Scientist: A methionine on one helix of our target, a STAS/SEC14 domain-containing protein from Marinicauda, meets two helices of a 66-residue minibinder.

The target sequence is: MDDLVLERSELGELNVFCVKLIGTNRYKESRANAEKLCDRLVRENRAGLLMDYTQCTLDHTTEQFAEIVTLFSARVPKSCVIAYVFAPENMMHALLMTKRLHQAGFTAGAFPVFEKAEEFLEERLS

The starting binder is: MTYDELLRLAAKVYAIVPNNDPSSGLTEAEIDALIAEIVRLIPIVRDERDREEERRTGRPPRHRAN

The two are predicted to dock like this:
């Protein structure tokens, strides 16, 4: 059953794009959304990205996560600062993503609450 | 291992990553392997929990539908 909803917003003073995922985020949808996201970050010249995973379910394999990181690495400027917010159920997914992104040359972090992710972005972008 | 036990393990691994606790005795490679293994196990253990729930209640698991 596919009921994934994306809520988009921004932290305008920091030039950060925000995406909140609600529902089941399967790999095929995640890959398609990641491609669109990469295009948007470049088109809008965003300085940062905040991914809010607090209301979604992920079931990706580690190989599928690596494919998403490869996509980001190929398309997104390394200066883009990336933050994830997680729930307990997807803590390791967010941590894996941010470690892989860091290994690919990005500044990235995973946080249990929105305010911590916002602080991380502020420290890096202001 | 239950799903809840797996999530508690994940929390312990998260706690040692941001500022690496030298007392953990784990290398960066070992921490990476733990994270990857937990990510691999999460859907497997969740699916087993759901199959057990289905056997107990007679209802199919909702998140595995279409």
């Amino acid at each position: 059953m596919d009921d994934l909803v994306l809520e988009r917003s921004e932290l305008g003073e920091l030039n950060v794009f925000c995406v909140k995922l609600i529902g089941t985020n399967r790999y095929k949808e995640s890959r398609a959304n990641a491609e669109k996201l990469c295009d948007r970050l470049v088109r809008e010249n965003r300085a940062g990205l905040l991914m809010d995973y607090t209301q979604c379910t992920l079931d990706h394999t580690t190989e599928q996560f690596a494919e998403i990181v490869t996509l980001f690495s190929a398309r997104v400027p390394k200066s883009c600062v990336i933050a994830y917010v997680f729930a307990p159920e997807n803590m390791m997914h967010a941590l894996l993503m941010t470690k892989r992104l860091h290994q690919a040359g990005f500044t990235a972090g995973a946080f249990p609450v929105f305010e911590k992710a916002e602080e991380f972005l502020e420290e890096r972008l202001s | 291992m239950t799903y809840d036990e797996l999530l508690r393990l994940a929390a312990k691994v998260y706690a040692i990553v941001p500022n690496n606790d030298p007392s953990s005795g784990l290398t960066e490679a070992e921490i990476d392997a733990l994270i990857a293994e937990i990510v691999r196990l999460i859907p497997i253990v969740r699916d087993e929990r759901d199959r057990e729930e289905e056997r107990r209640t007679g209802r199919p698991p909702r998140h595995r539908a279409n």

How do they fit together?

Colleague: That methionine is target Met92, surrounded by binder Ala10, Val13, Ile35, Ile38 and Val39. Nearby, binder Glu28 and Asp32 form salt bridges with target Lys99. All structures and binding outcomes here are computed predictions, not measurements. Each mutant alters the template, meaning the best binder so far.

Scientist: Is p.Tyr14His/p.Asn66Glu worse at binding than the starting template?

Colleague: Yes, it is predicted to be worse. Binder Tyr14 lies against target Phe86, Met91 and Leu95 and hydrogen-bonds to the target backbone at Ala110, while binder Asn66 only grazes target Arg26. The mutant has no reliable placement. Histidine may cover that hydrophobic patch poorly, but either mutation could be responsible.

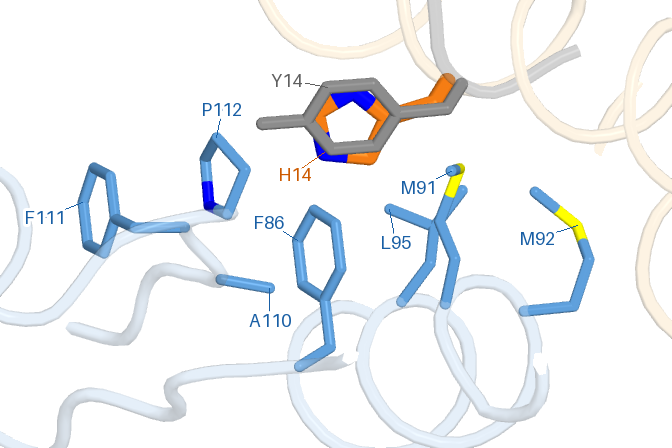
Binder p.Tyr14His is shown with the old side chain gray, the new one orange and target residues, including Phe86, Met91 and Leu95, blue. The close-ups each come from a single predicted structure, whose polar contacts are dashed; some don't hold up in repeat predictions, and the text doesn't count them.

Scientist: Would p.Ala10Leu/p.Ala36Gln strengthen the grip?

Colleague: No, the predicted grip is far weaker. Binder Ala10 sits against target Met92, whereas binder Ala36 just brushes target Thr62. Leucine may crowd the methionine, though the model finds no convincing arrangement in which to check that.

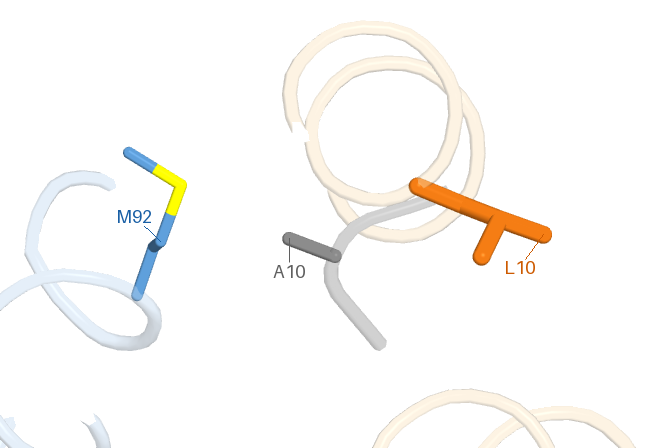
Binder p.Ala10Leu appears beside target Met92.

Scientist: Does p.Val39Ile undermine what the template does well?

Colleague: No, it builds on it, improving predicted binding, and becomes the template. On the binder's second helix, valine touches target Thr62, Phe65, Met92 and His93. Isoleucine keeps Met92 and His93 and trades the others for target Leu96. Its extra carbon probably fills the space against that target helix better.

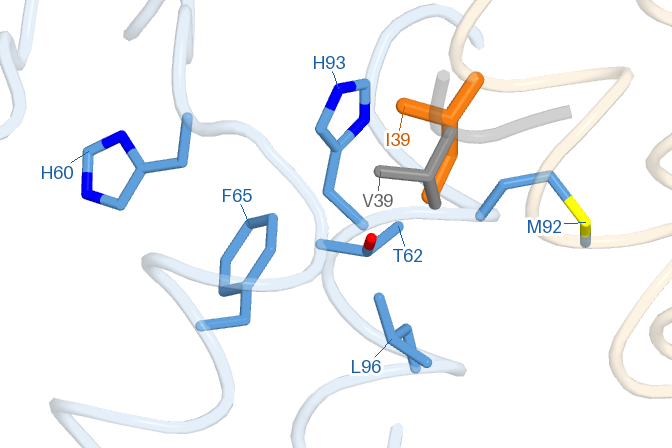
Binder p.Val39Ile is shown among target Thr62, Phe65, Met92, His93 and Leu96.

Scientist: Does binding rise after p.Tyr3His/p.Ala11Met?

Colleague: No, predicted binding falls steeply. On the binder's first helix, Tyr3 hardly reaches target Glu89, and Ala11 rests on target Met91. The mutant cannot be placed with confidence. A long methionine may not fit where alanine does, but that mutation is not tested alone.

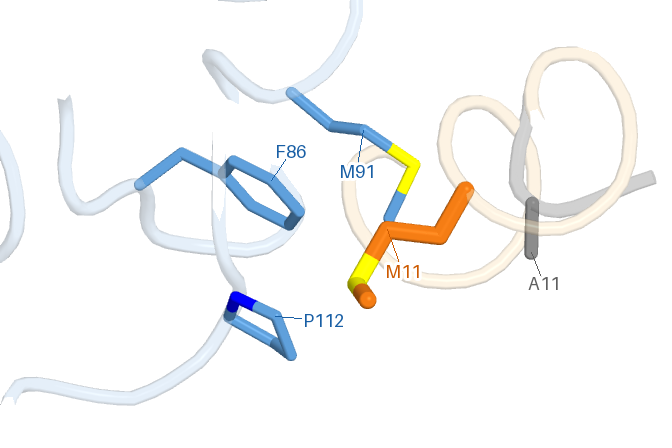
Binder p.Ala11Met is overlaid on the template's pose near target Phe86, Met91 and Pro112.

Scientist: Is p.Glu28Asp affinity-enhancing, affinity-reducing or neutral?

Colleague: Neutral, by prediction, so the template keeps glutamate. The shorter acid still pairs with target Lys99, and the loss of binder Tyr14's packing against target Ala110 has no evident cost.

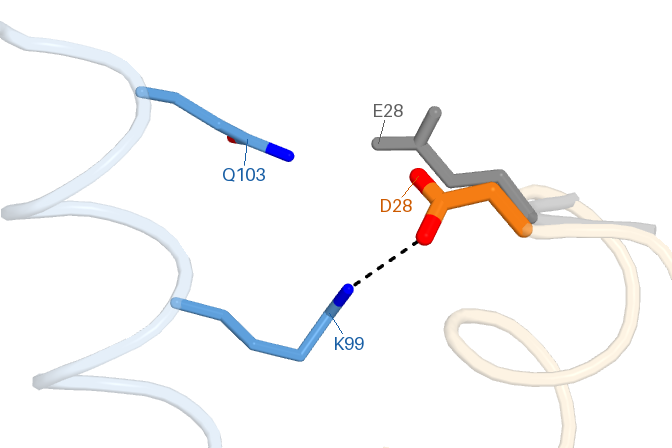
Binder p.Glu28Asp is drawn with target Lys99 and Gln103.

Scientist: Does p.Ile38Phe/p.Ile39Arg reduce affinity?

Colleague: Yes, it greatly reduces predicted affinity. Both binder isoleucines touch target Met92, and Ile39 also meets target His93 and Leu96. No dependable complex emerges for the mutant. A bulky ring, a charge in hydrophobic surroundings, or both could spoil the fit.

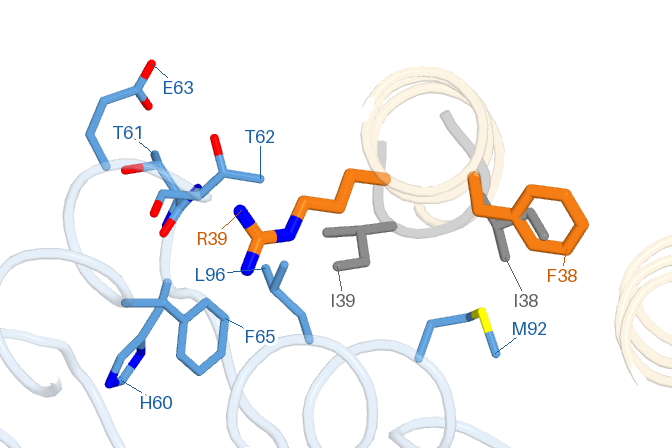
Binder p.Ile38Phe/p.Ile39Arg is overlaid on the template's pose near target Thr62, Phe65, Met92 and Leu96.

Scientist: Does p.Ala36Glu/p.Val45Ala bind worse than the template?

Colleague: No, it is predicted to bind better, and both mutations carry forward. Where alanine only skims target Thr62, binder Glu36 packs against it and forms a salt bridge with target Arg100. Binder Asp32 now pairs with that arginine too. Binder position 45 has no lasting contact before or after, so glutamate is the likelier contributor, though it is not isolated.

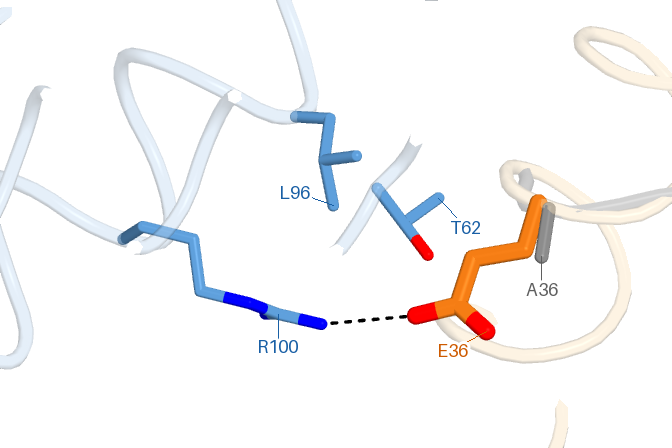
Binder p.Ala36Glu appears with target Thr62, Leu96 and Arg100.

Scientist: Would p.Pro18Val/p.Pro61Ala tighten the binder's hold?

Colleague: Yes, it strengthens predicted binding and becomes the template. Neither position steadily touches the target, before or after. Elsewhere, binder Ile39 gains target Thr62, while binder Tyr14 and Val17 lose packing against target Ala110 and Lys99, respectively. These shifts offer no clear explanation. Removing Pro18 might steady the binder's first helix, but the loop mutation at 61 could also matter.

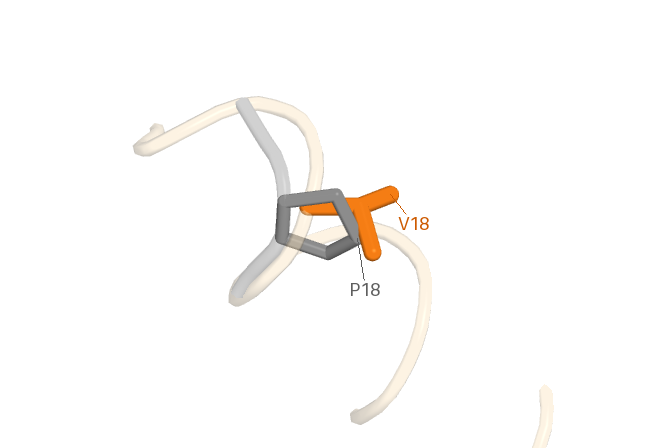
Binder p.Pro18Val is shown with no target residue near enough to draw.

Scientist: Does p.Tyr14His/p.Ile39Phe undercut the template?

Colleague: Yes, it severely undermines predicted binding. The mutations replace both the tyrosine on target Phe86, Met91 and Leu95 and the isoleucine on target Thr62, Met92, His93 and Leu96, leaving the binder's position uncertain. Histidine may be too small and polar, and phenylalanine too large.

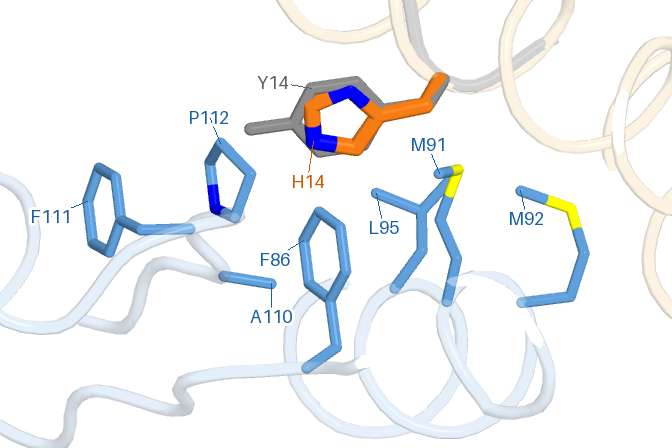
Binder p.Tyr14His is overlaid on the template's pose by target Phe86, Met91, Leu95 and Ala110.

Scientist: Tell me whether binding rises after p.Glu28Asp/p.His63Ser.

Colleague: No, predicted binding stays flat, and the template stands. This time binder Asp28 loses the salt bridge to target Lys99, and Ser63, in the binder's tail, loses histidine's faint touch on target Thr57. Neither contact seems essential.

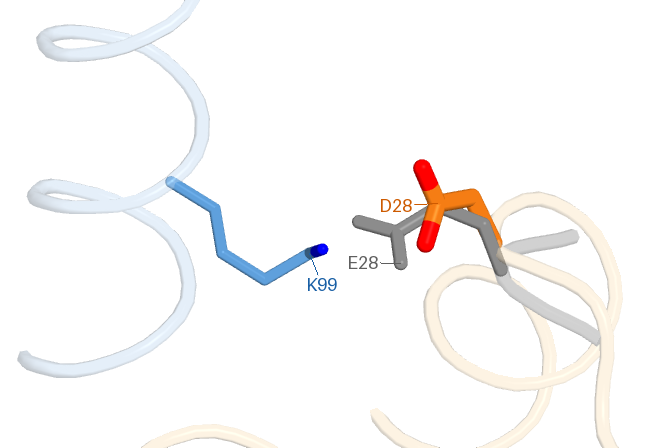
Binder p.Glu28Asp is shown near target Lys99.

Scientist: How would you classify p.Glu28Leu/p.Glu36Met?

Colleague: As neutral for predicted affinity, so it is not kept. The glutamates' salt bridges to target Lys99 and Arg100 disappear. Binder Leu28 makes no stable contact, but binder Met36 lies against target Thr62 and Leu96. That hydrophobic packing may compensate, even though binder Ile39 lets go of target Thr62.

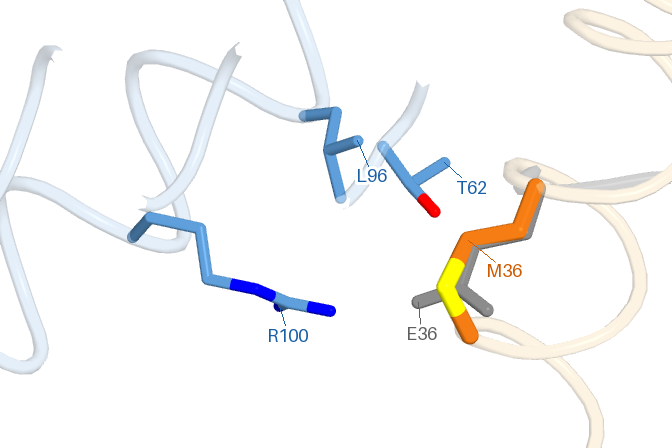
Binder p.Glu36Met is drawn with target Thr62, Leu96 and Arg100.

Scientist: Does p.Ile39Val/p.Asn66Gln lower affinity?

Colleague: Yes, it lowers computed affinity. Valine keeps isoleucine's partners and adds target Phe65, while the binder's last residue shifts its glancing contact from target Asp2 to Met1. Binder Asp32 loses target Arg100. Given the earlier gain from isoleucine alone, valine probably fills this spot less snugly despite its added neighbor.

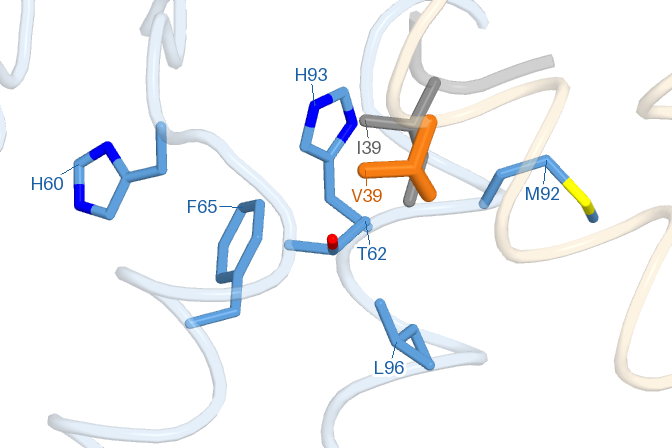
Binder p.Ile39Val appears among target Thr62, Phe65, Met92, His93 and Leu96.

Scientist: Is p.Glu28Pro a poorer binder than the template?

Colleague: Yes, it is modelled as worse. The bridge from binder position 28 to target Lys99 goes, as does the one from binder Asp32 to target Arg100. Mutants with aspartate or leucine lose the former without harm, so I suspect proline's rigid backbone disturbs the start of the binder's second helix.

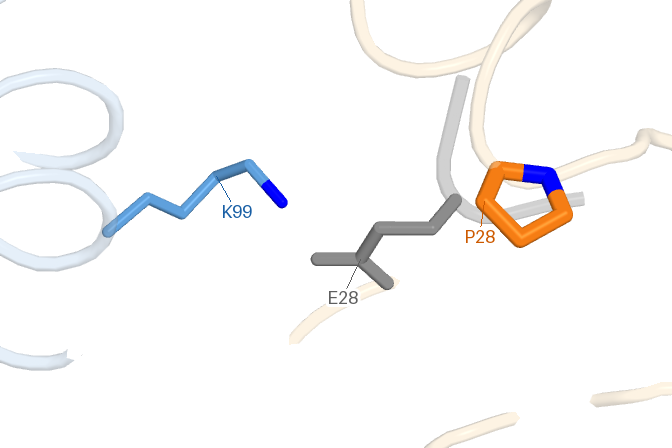
Binder p.Glu28Pro is shown with target Lys99.

Scientist: Would p.Leu7Ile give a stronger grip?

Colleague: No, predicted binding stays roughly level, and leucine remains. Binder Leu7 spans target Pro88 and Glu89, on a loop. Isoleucine keeps only Pro88, and binder Ala11 slips off target Met91. This edge of the interface apparently tolerates some reshaping.

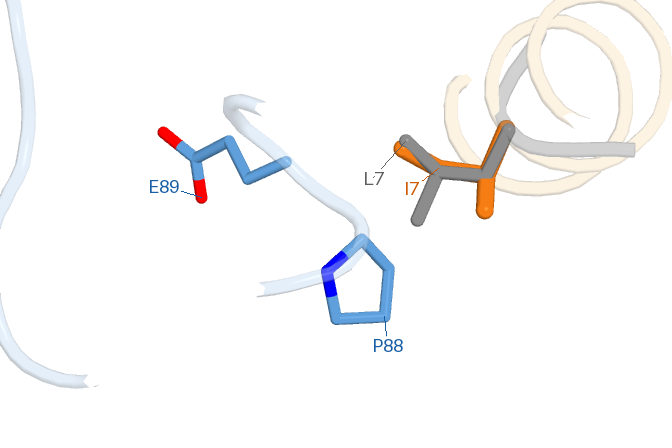
Binder p.Leu7Ile appears beside target Pro88 and Glu89.

Scientist: Does p.Ala10Val/p.Asn66Asp undermine the template's hold?

Colleague: Yes, the predicted loss is large. Binder Val10 touches target Met91 as well as Met92, but binder Ala11 loses target Met91 and binder Asp32 loses target Arg100. The tail's slight contact with target Asp2 also goes. A larger residue at 10 may wedge the proteins apart, which would fit the leucine mutant too, although both carry a second mutation.

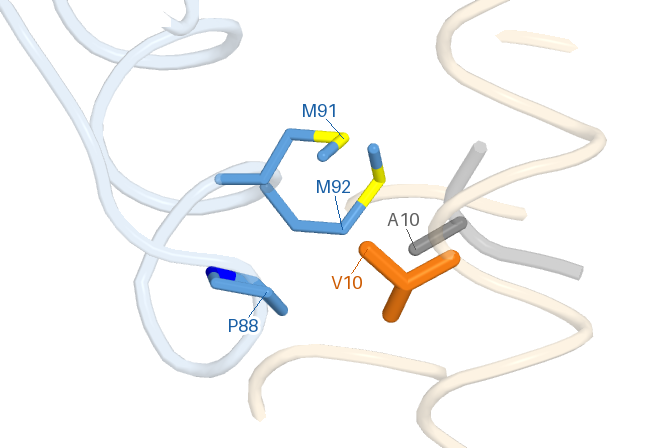
Binder p.Ala10Val is drawn with target Pro88, Met91 and Met92.

Scientist: Does binding go up with p.Arg64Phe/p.Asn66Arg?

Colleague: No, computed binding stays about flat, so the template is unchanged. Binder Phe64 settles against target Asp2, where arginine has no steady partner, and binder Arg66 grazes target Thr57 instead of Asp2. Contacts from a presumably mobile tail seem to add little.

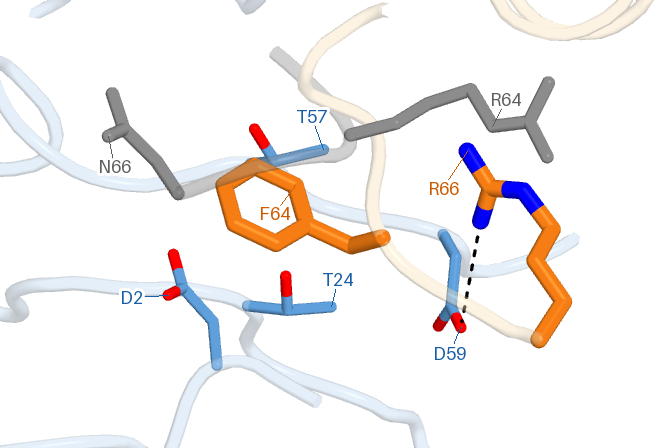
Binder p.Arg64Phe/p.Asn66Arg appears near target Asp2 and Thr57, with the template overlaid on the new pose.

Scientist: Is p.Val17Leu/p.Glu36Gly enhancing, reducing or neutral for affinity?

Colleague: Strongly affinity-reducing, in the prediction. Binder Leu17 keeps valine's contact with target Leu95. Binder Gly36 scarcely reaches target Thr62, and target Arg100 loses its bridges to binder positions 36 and 32. Glycine offers none of methionine's substitute packing and may loosen the helix, though crowding by leucine cannot be excluded.

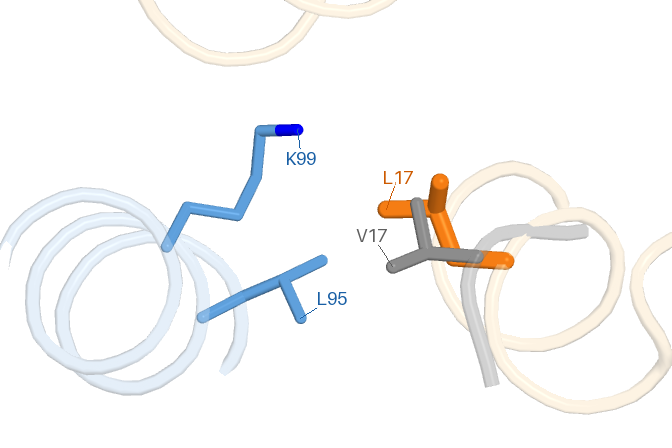
Binder p.Val17Leu is shown beside target Leu95 and Lys99.

Scientist: Does p.Ile39Thr reduce affinity?

Colleague: Yes, predicted affinity drops sharply. Threonine touches target Thr62, Phe65 and Leu96 but gives up Met92 and His93. Binder Ile42 picks up target Met92, yet binder Leu7, Asp32 and Glu36 lose their hold on target Pro88, Arg100 and Thr62, respectively. A small, polar side chain probably suits this largely hydrophobic spot poorly.

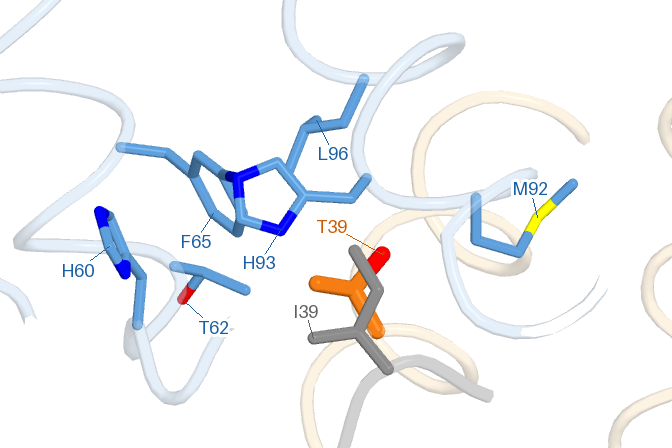
Binder p.Ile39Thr appears among target Thr62, Phe65, Met92, His93 and Leu96.

Scientist: Which design is best overall?

Colleague: The template carrying p.Pro18Val/p.Ala36Glu/p.Val39Ile/p.Val45Ala/p.Pro61Ala. It is predicted to bind far better than the start, with a confidently modelled interface.

Its sequence is: MTYDELLRLAAKVYAIVVNNDPSSGLTEAEIDALIEEIIRLIPIARDERDREEERRTGRPARHRAN

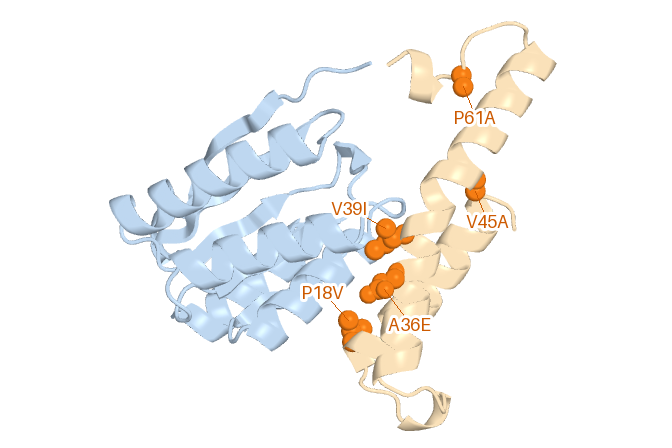
The whole final complex shows the target in pale blue, the binder in pale orange and side chains that differ from the start as orange spheres.

Scientist: So what does this target want from a binder?

Colleague: The predictions favor close hydrophobic packing around target Met92, Leu95 and Leu96, supplied by binder Ala10, Val13, Val17, Ile35, Ile38 and Ile39. The clearest preference is isoleucine at 39, over valine and especially threonine. Paired mutations suggest, less firmly, keeping binder positions 10 and 11 small and retaining Tyr14 for its ring and its hydrogen bond to the target backbone.

Beside that core, they favor acids facing target Lys99 and Arg100. Binder Asp32 reaches both, and its Arg100 bridge is missing in several poorer mutants. Binder position 36 suits glutamate and appears to tolerate methionine, while Glu28's bridge seems dispensable. Binder Tyr3 and Arg46 add polar contacts to target Glu89, of uncertain individual value.

They argue against proline at binder position 28 and, with the caution due to paired mutations, against glycine at 36, aromatic bulk at 38 or 39, and charge at 39.